# Reading an antibody interface with a bacterial VOC domain protein, change by change

The starting design was an antibody Fv, a pair of heavy and light variable domains, set against a VOC domain-containing protein from bacteria.

Target sequence: MKINFKRIDHIQICIPENKEDEAKRFYIDTLGLREIPKPDYLKVNGGFWLEIADIQLHIGVEKDVAVSKRHPAFEIDQLLAVKEYLISKRISIKEDKPIPGFERFSLYDPFGNRIELLERMTK

Starting design: VH: QVQLQQWGAGLLKPSETLSLTCAVYGGSFSGDYWSWIRQPPGKGLEWIGEINHKADTNYNPSLKSRVTMSVDTSKNQFSLKVSSVTAADTAVYFCARAAEFTRLIDVWGKGTTVTVSS VL: QSVLTQPPSASGTPGQRVSISCSGSSSFLGETTVWWYQQLPGTAPKLLIFNDNLRPSGVPDRFSGSKSGTSASLAISGLRSEDEADYYCAARDYQGRVVVFGTGTKVTVL

Every structure and every effect on binding described here was predicted by computer, not measured. Residues are numbered sequentially along each chain, without an antibody numbering scheme.

The heavy chain met a charged patch in and beside a target helix. Heavy Lys54, Asp56, Glu100 and Arg103 formed salt bridges with target Asp21, Lys19, Arg25 and Glu22, respectively, and heavy Tyr33 added hydrogen bonds. In CDR-H3, heavy Phe101 nestled among target Arg25, Phe26, Ile91 and Pro110, while heavy Thr102 lay along target Arg90 to Ser92.

The light chain spread over the neighbouring surface. It reached the target loop from Lys63 to Lys69, as well as target Ile87, Ser92, Ile93, Tyr108, Phe111 and Gly112.

## Heavy N52Y

Predicted binding was reduced when heavy Asn52, in CDR-H2, became tyrosine. The asparagine had only grazed target Lys19, and the larger ring did no more than graze Lys19 and Glu22. Elsewhere, light Gln95 stopped resting against target Val67. The extra bulk seems to have bought no useful contact, and the starting design stayed in place.

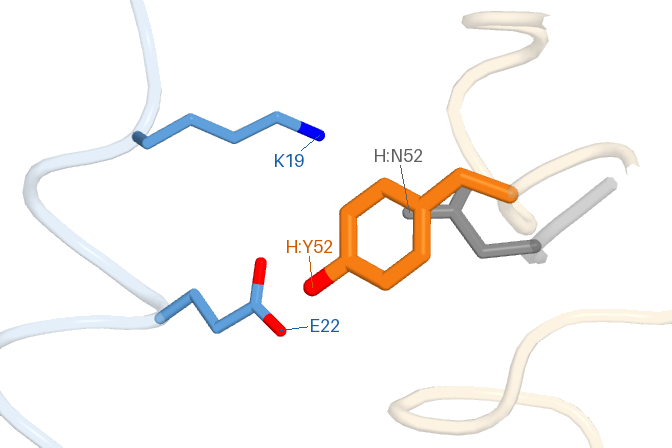
Heavy N52Y beside target Lys19 and Glu22, with the old side chain in gray, the new one in orange and target residues in blue. Dashes in these pictures mark polar contacts in a single prediction; the discussion ignores those that don't recur across predictions.

## Heavy Y33F and light G30L/T32S

Combining heavy Y33F with light G30L/T32S greatly reduced predicted binding. Heavy Tyr33, in CDR-H1, had hydrogen-bonded to target Lys19 and Glu22, and phenylalanine lacks the hydroxyl for such bonds. In CDR-L1, light Gly30 had brushed target Lys94 and Tyr108, and light Thr32 had brushed Tyr108. The variant could not be placed reliably on the target. The missing hydroxyl is a plausible cause, but the light-chain changes may have contributed.

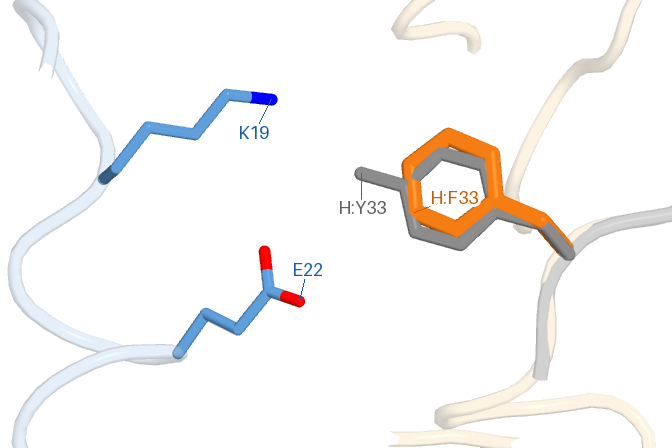
Heavy Y33F with target Lys19 and Glu22.

## Heavy Y33R

On its own, heavy Y33R sharply reduced predicted binding. Arginine might in principle pair with target Glu22, but it would also bring a positive charge toward target Lys19, the tyrosine's other partner. No dependable complex emerged, so charge repulsion and loss of the rigid ring remain inferences.

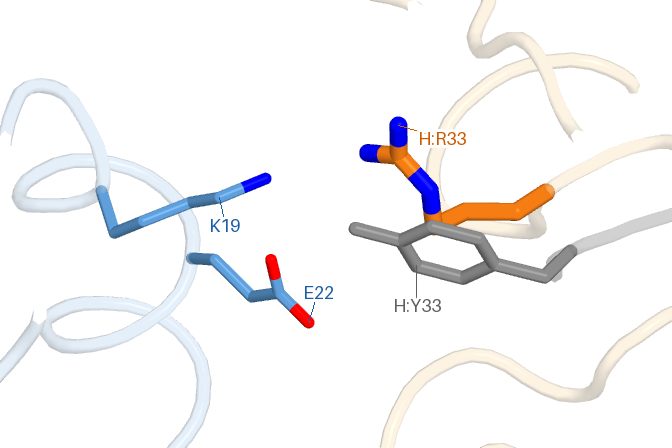
Heavy Y33R near target Lys19 and Glu22.

## Heavy D56N

With heavy D56N in CDR-H2, predicted binding was greatly reduced. Aspartate had formed a salt bridge with target Lys19, and asparagine keeps nearly the same shape without the charge. That suggests the charge mattered in this design, although the variant's position on the target was too uncertain to show new contacts.

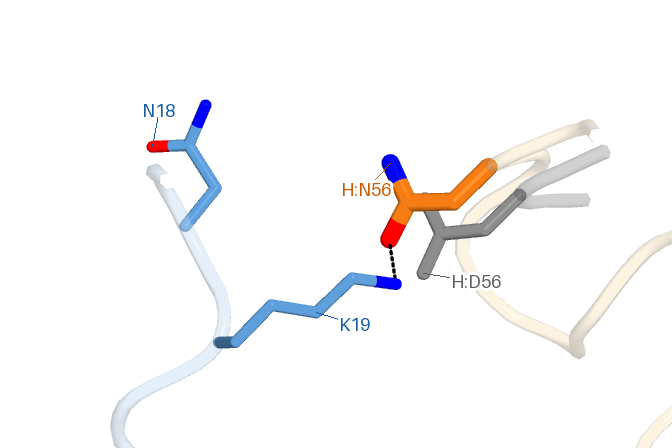
Heavy D56N alongside target Asn18 and Lys19.

## Heavy Y33E/T102K and light Q95L

The variant carrying heavy Y33E/T102K and light Q95L had much reduced predicted binding. Besides replacing heavy Tyr33, it altered residues that had gripped the target's backbone: heavy Thr102 had hydrogen-bonded to it at Arg90, and light Gln95, in CDR-L3, at Val67. Lysine would put a long, positive side chain near target Arg90, and leucine's side chain cannot hydrogen-bond. Without a trustworthy model of the complex, the loss could not be assigned to any one change.

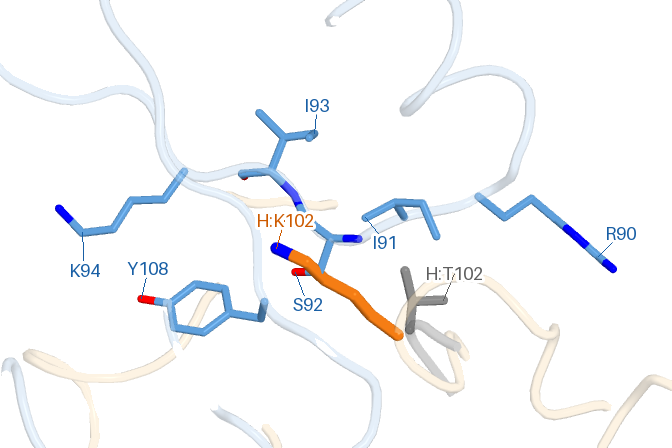
Heavy T102K, with the variant laid onto the earlier design's pose, among target Arg90, Ile91, Ser92, Ile93, Lys94 and Tyr108.

## Heavy E100W

Putting tryptophan in place of heavy Glu100 reduced predicted binding by a wide margin. This CDR-H3 glutamate had paired with target Arg25. The bulky, neutral ring gave up that salt bridge and may have been hard to accommodate, though the variant yielded no reliable arrangement in which to check.

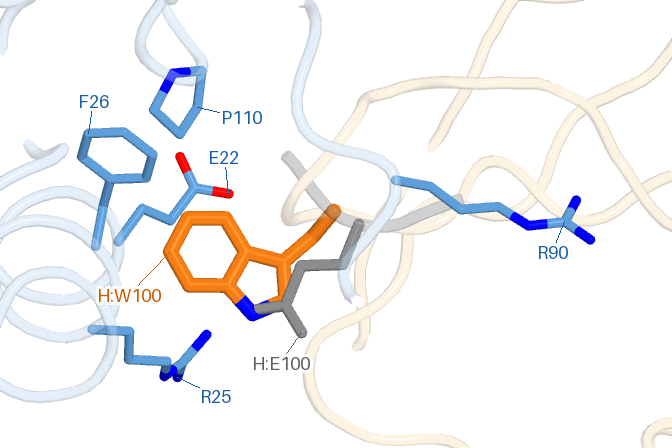
Heavy E100W with target Glu22, Arg25, Phe26, Arg90 and Pro110.

## Heavy F29L and light G30E/E31N

Combining heavy F29L with light G30E/E31N greatly improved predicted binding. Heavy position 29, in CDR-H1, had no lasting contact with the target before or after. Light Glu30 made a hydrogen bond through its backbone to target Tyr108, which glycine had only brushed. Light Asn31 still leaned on target Val67 but gave up the glutamate's packing against Ser68 and Lys69 and its hydrogen bond to the Lys69 backbone.

Farther away, heavy Phe101 gained contact with target Glu22, and light Arg92 bonded to the backbone of target Pro110, while heavy Tyr33 lost its bond to Glu22. The interface may have settled differently as a whole, and no single change can take the credit. All were carried forward in the best design so far.

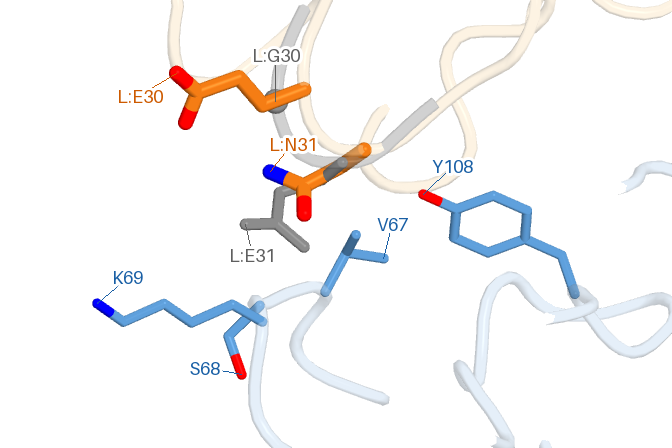
Light G30E/E31N beside target Val67, Ser68, Lys69 and Tyr108.

## Heavy F101W and light L54V/Y94K

Predicted binding was sharply reduced by heavy F101W together with light L54V/Y94K. Each replaced a packing residue. Heavy Phe101 had sat among target Glu22, Arg25, Phe26, Ile91 and Pro110, light Leu54 against target Ile87, and light Tyr94 against target Phe111 and Gly112. Tryptophan may have been too large, valine too short or lysine a poor substitute for a flat ring. No credible bound structure was available to separate these ideas, and the changes were dropped.

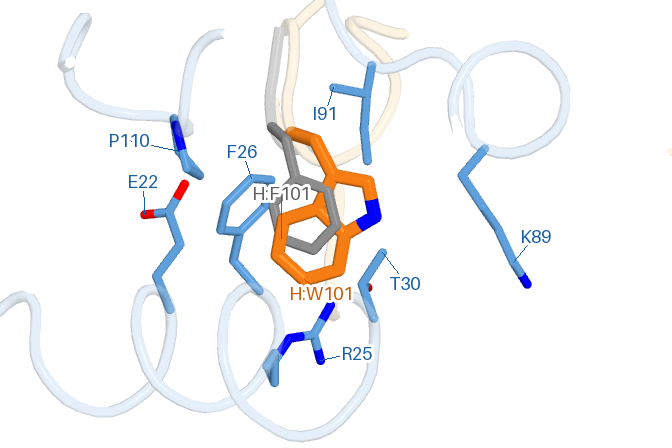
Heavy F101W amid target Glu22, Arg25, Phe26, Thr30, Lys89, Ile91 and Pro110.

## Light L54Y

On its own, light L54Y improved predicted binding. Leucine and tyrosine at this CDR-L2 position both rested on target Ile87, so the contacts alone do not explain the gain. A broad ring may cover that hydrophobic side chain more fully. The tyrosine joined the best design so far.

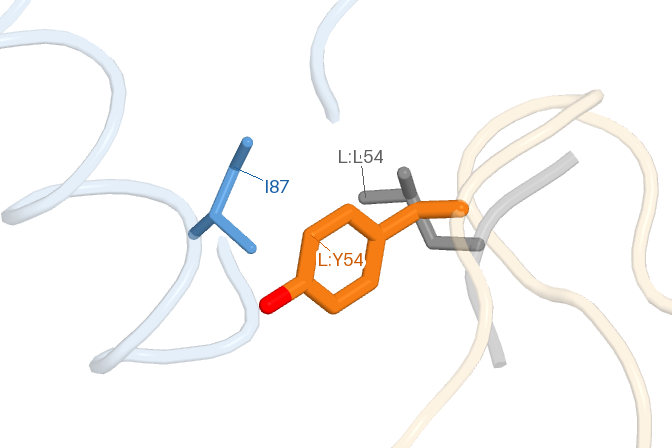
Light L54Y next to target Ile87.

## Heavy F101T and light E30D/F50Y

Heavy F101T with light E30D/F50Y left predicted binding greatly reduced. Where heavy Phe101 had been well surrounded, the small threonine only skimmed target Thr30, Ile91 and Pro110. Light Asp30 kept the backbone bond to target Tyr108. In the framework, light Tyr50 retained the phenylalanine's contact with target Arg90 but not with Ile87.

Heavy Tyr33 regained its bond to target Glu22, but heavy Glu100 now pressed against that same acidic residue, and light Arg92 lost its bond to target Pro110. Removing the ring at heavy 101 is a likely contributor, though it was not tested alone. None of these changes was kept.

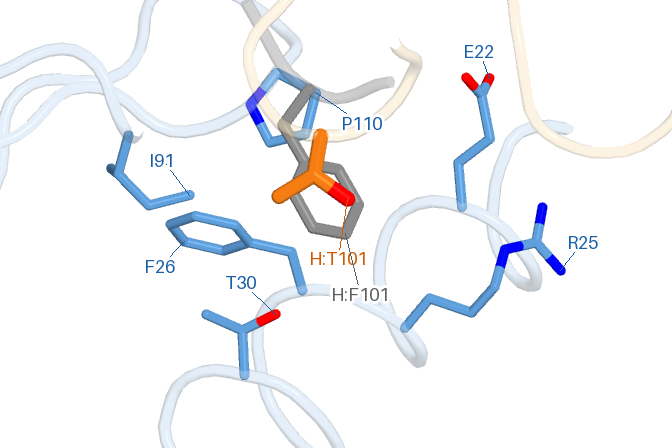
Heavy F101T with target Glu22, Arg25, Phe26, Thr30, Ile91 and Pro110.

## Light N31S

Predicted binding was essentially unchanged by light N31S. Asparagine had leaned on target Val67, whereas the shorter serine made only glancing contact with Val67 and Tyr108. That bit of packing apparently contributed little. The best design so far retained asparagine.

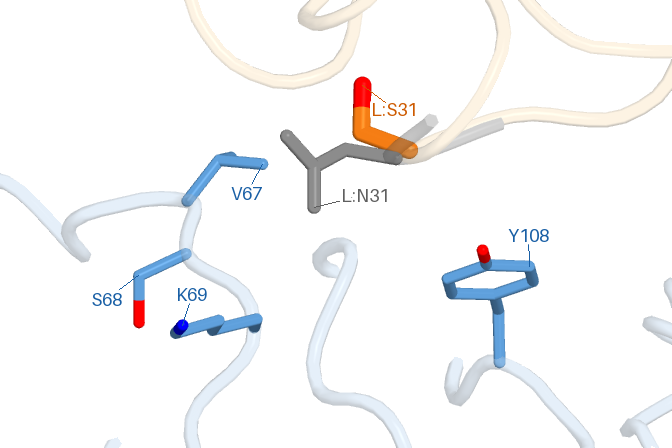
Light N31S near target Val67, Ser68, Lys69 and Tyr108.

## Heavy T102S

Trimming heavy Thr102 to serine improved predicted binding. In the best design so far, threonine lay against target Ile91 and Ser92 but no longer made its original hydrogen bond to the Arg90 backbone. Serine restored that bond and stayed against Ile91, while giving up the packing on Ser92.

Elsewhere, heavy Ala99 settled against target Arg90, light Tyr94 reached target Tyr108, and light Arg97 formed a salt bridge with target Asp64. Losing a methyl group may have let CDR-H3 seat more comfortably. The serine was carried forward.

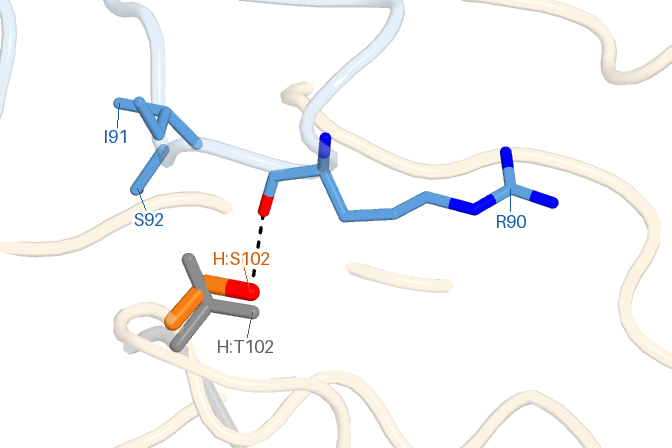
Heavy T102S alongside target Arg90, Ile91 and Ser92.

## Heavy K54Y and light E30W/T32I

With heavy K54Y and light E30W/T32I, predicted binding was reduced. In CDR-H2, heavy Tyr54 traded the lysine's salt bridge to target Asp21 for faint contact with Asp21 and Arg25. Light Trp30 lost the backbone bond to target Tyr108 and merely brushed Lys94, and light Ile32 lacked even the threonine's slight touch on Tyr108.

Light Thr33 and Tyr94 also came away from target Tyr108, and heavy Arg103 exchanged its salt bridge with target Glu22 for a bond to the Pro110 backbone. Added contacts from heavy Tyr33 and Phe101 apparently did not compensate, and the variant was set aside.

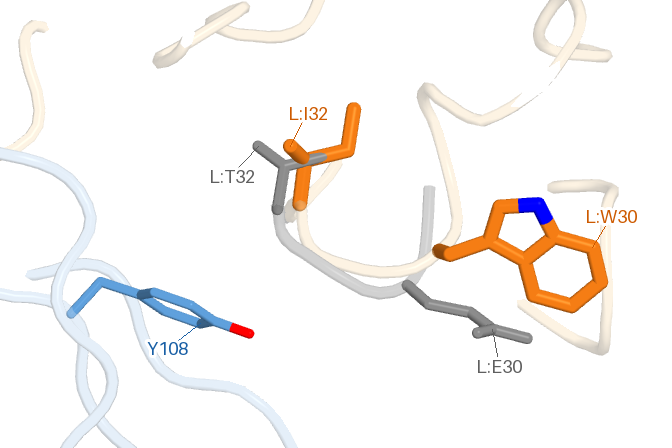
Light E30W/T32I beside target Tyr108.

## Light T33V/Y54I/R92Y

Light T33V/Y54I/R92Y left predicted binding about unchanged. Light Val33, in CDR-L1, kept the threonine's contacts with target Ser92 and Tyr108 and added Lys94, while light Ile54 still covered target Ile87. In CDR-L3, light Tyr92 only grazed target Pro110, whose backbone the arginine had bonded.

Heavy Asp32 gained a salt bridge with target Arg90, but heavy Tyr33 and Asp56 let go of target Lys19, and light Phe50 left Arg90. Heavy Lys54 and Arg97 also came near the like charges of target Arg25 and Arg90, respectively. The contacts do not readily explain the even result, and the changes were not adopted.

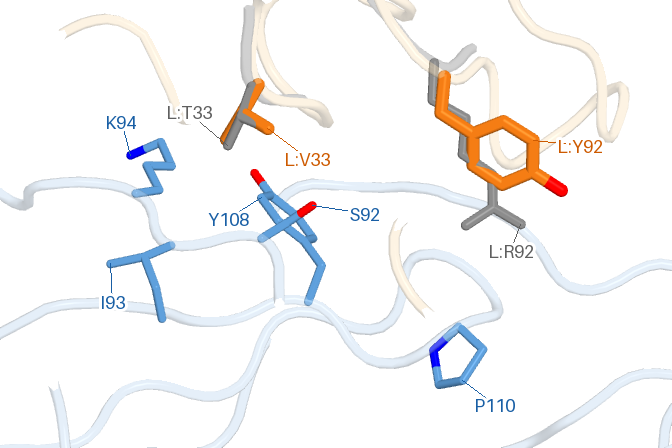
Light T33V/R92Y with target Ser92, Ile93, Lys94, Tyr108 and Pro110.

## Heavy F29L/T102S and light G30E/E31N/L54Y together

The best design overall carried heavy F29L/T102S and light G30E/E31N/L54Y. Its predicted binding was greatly improved over the start, and its interface was modelled with confidence.

Final design: VH: QVQLQQWGAGLLKPSETLSLTCAVYGGSLSGDYWSWIRQPPGKGLEWIGEINHKADTNYNPSLKSRVTMSVDTSKNQFSLKVSSVTAADTAVYFCARAAEFSRLIDVWGKGTTVTVSS VL: QSVLTQPPSASGTPGQRVSISCSGSSSFLENTTVWWYQQLPGTAPKLLIFNDNYRPSGVPDRFSGSKSGTSASLAISGLRSEDEADYYCAARDYQGRVVVFGTGTKVTVL

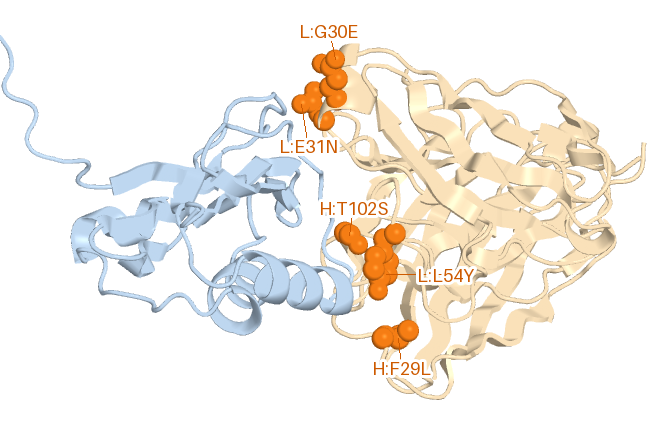
The whole final complex, with the target in pale blue, the binder in pale orange and the side chains that differ from the start as orange spheres.

## What this target wants from a binder

The predictions favored complementary charges facing target Lys19 to Arg25: acids at heavy 56 and 100 and bases at heavy 54 and 103, with tyrosine at heavy 33. Single changes supported heavy Tyr33, Asp56 and Glu100 most directly, although one variant lost the bonds to target Lys19 at no net predicted cost. Beside that patch, the favored arrangement was phenylalanine at heavy 101, against target Phe26, Ile91 and Pro110, followed by a small serine bonding to the target's Arg90 backbone.

On the light chain, the predictions preferred tyrosine to leucine at position 54, over target Ile87, and tolerated isoleucine there alongside other changes. They favored designs that held target Tyr108 with light Glu30, Thr33 and Tyr94, while light 31 accepted either asparagine or serine.

The changes to avoid, by these predictions, were neutralizing heavy Asp56 or Glu100, replacing heavy Tyr33 and putting a bulky ring at heavy 52. Resizing heavy Phe101 or placing large aromatics at heavy 54 and light 30 also looked unfavorable, though that evidence came only from combined changes.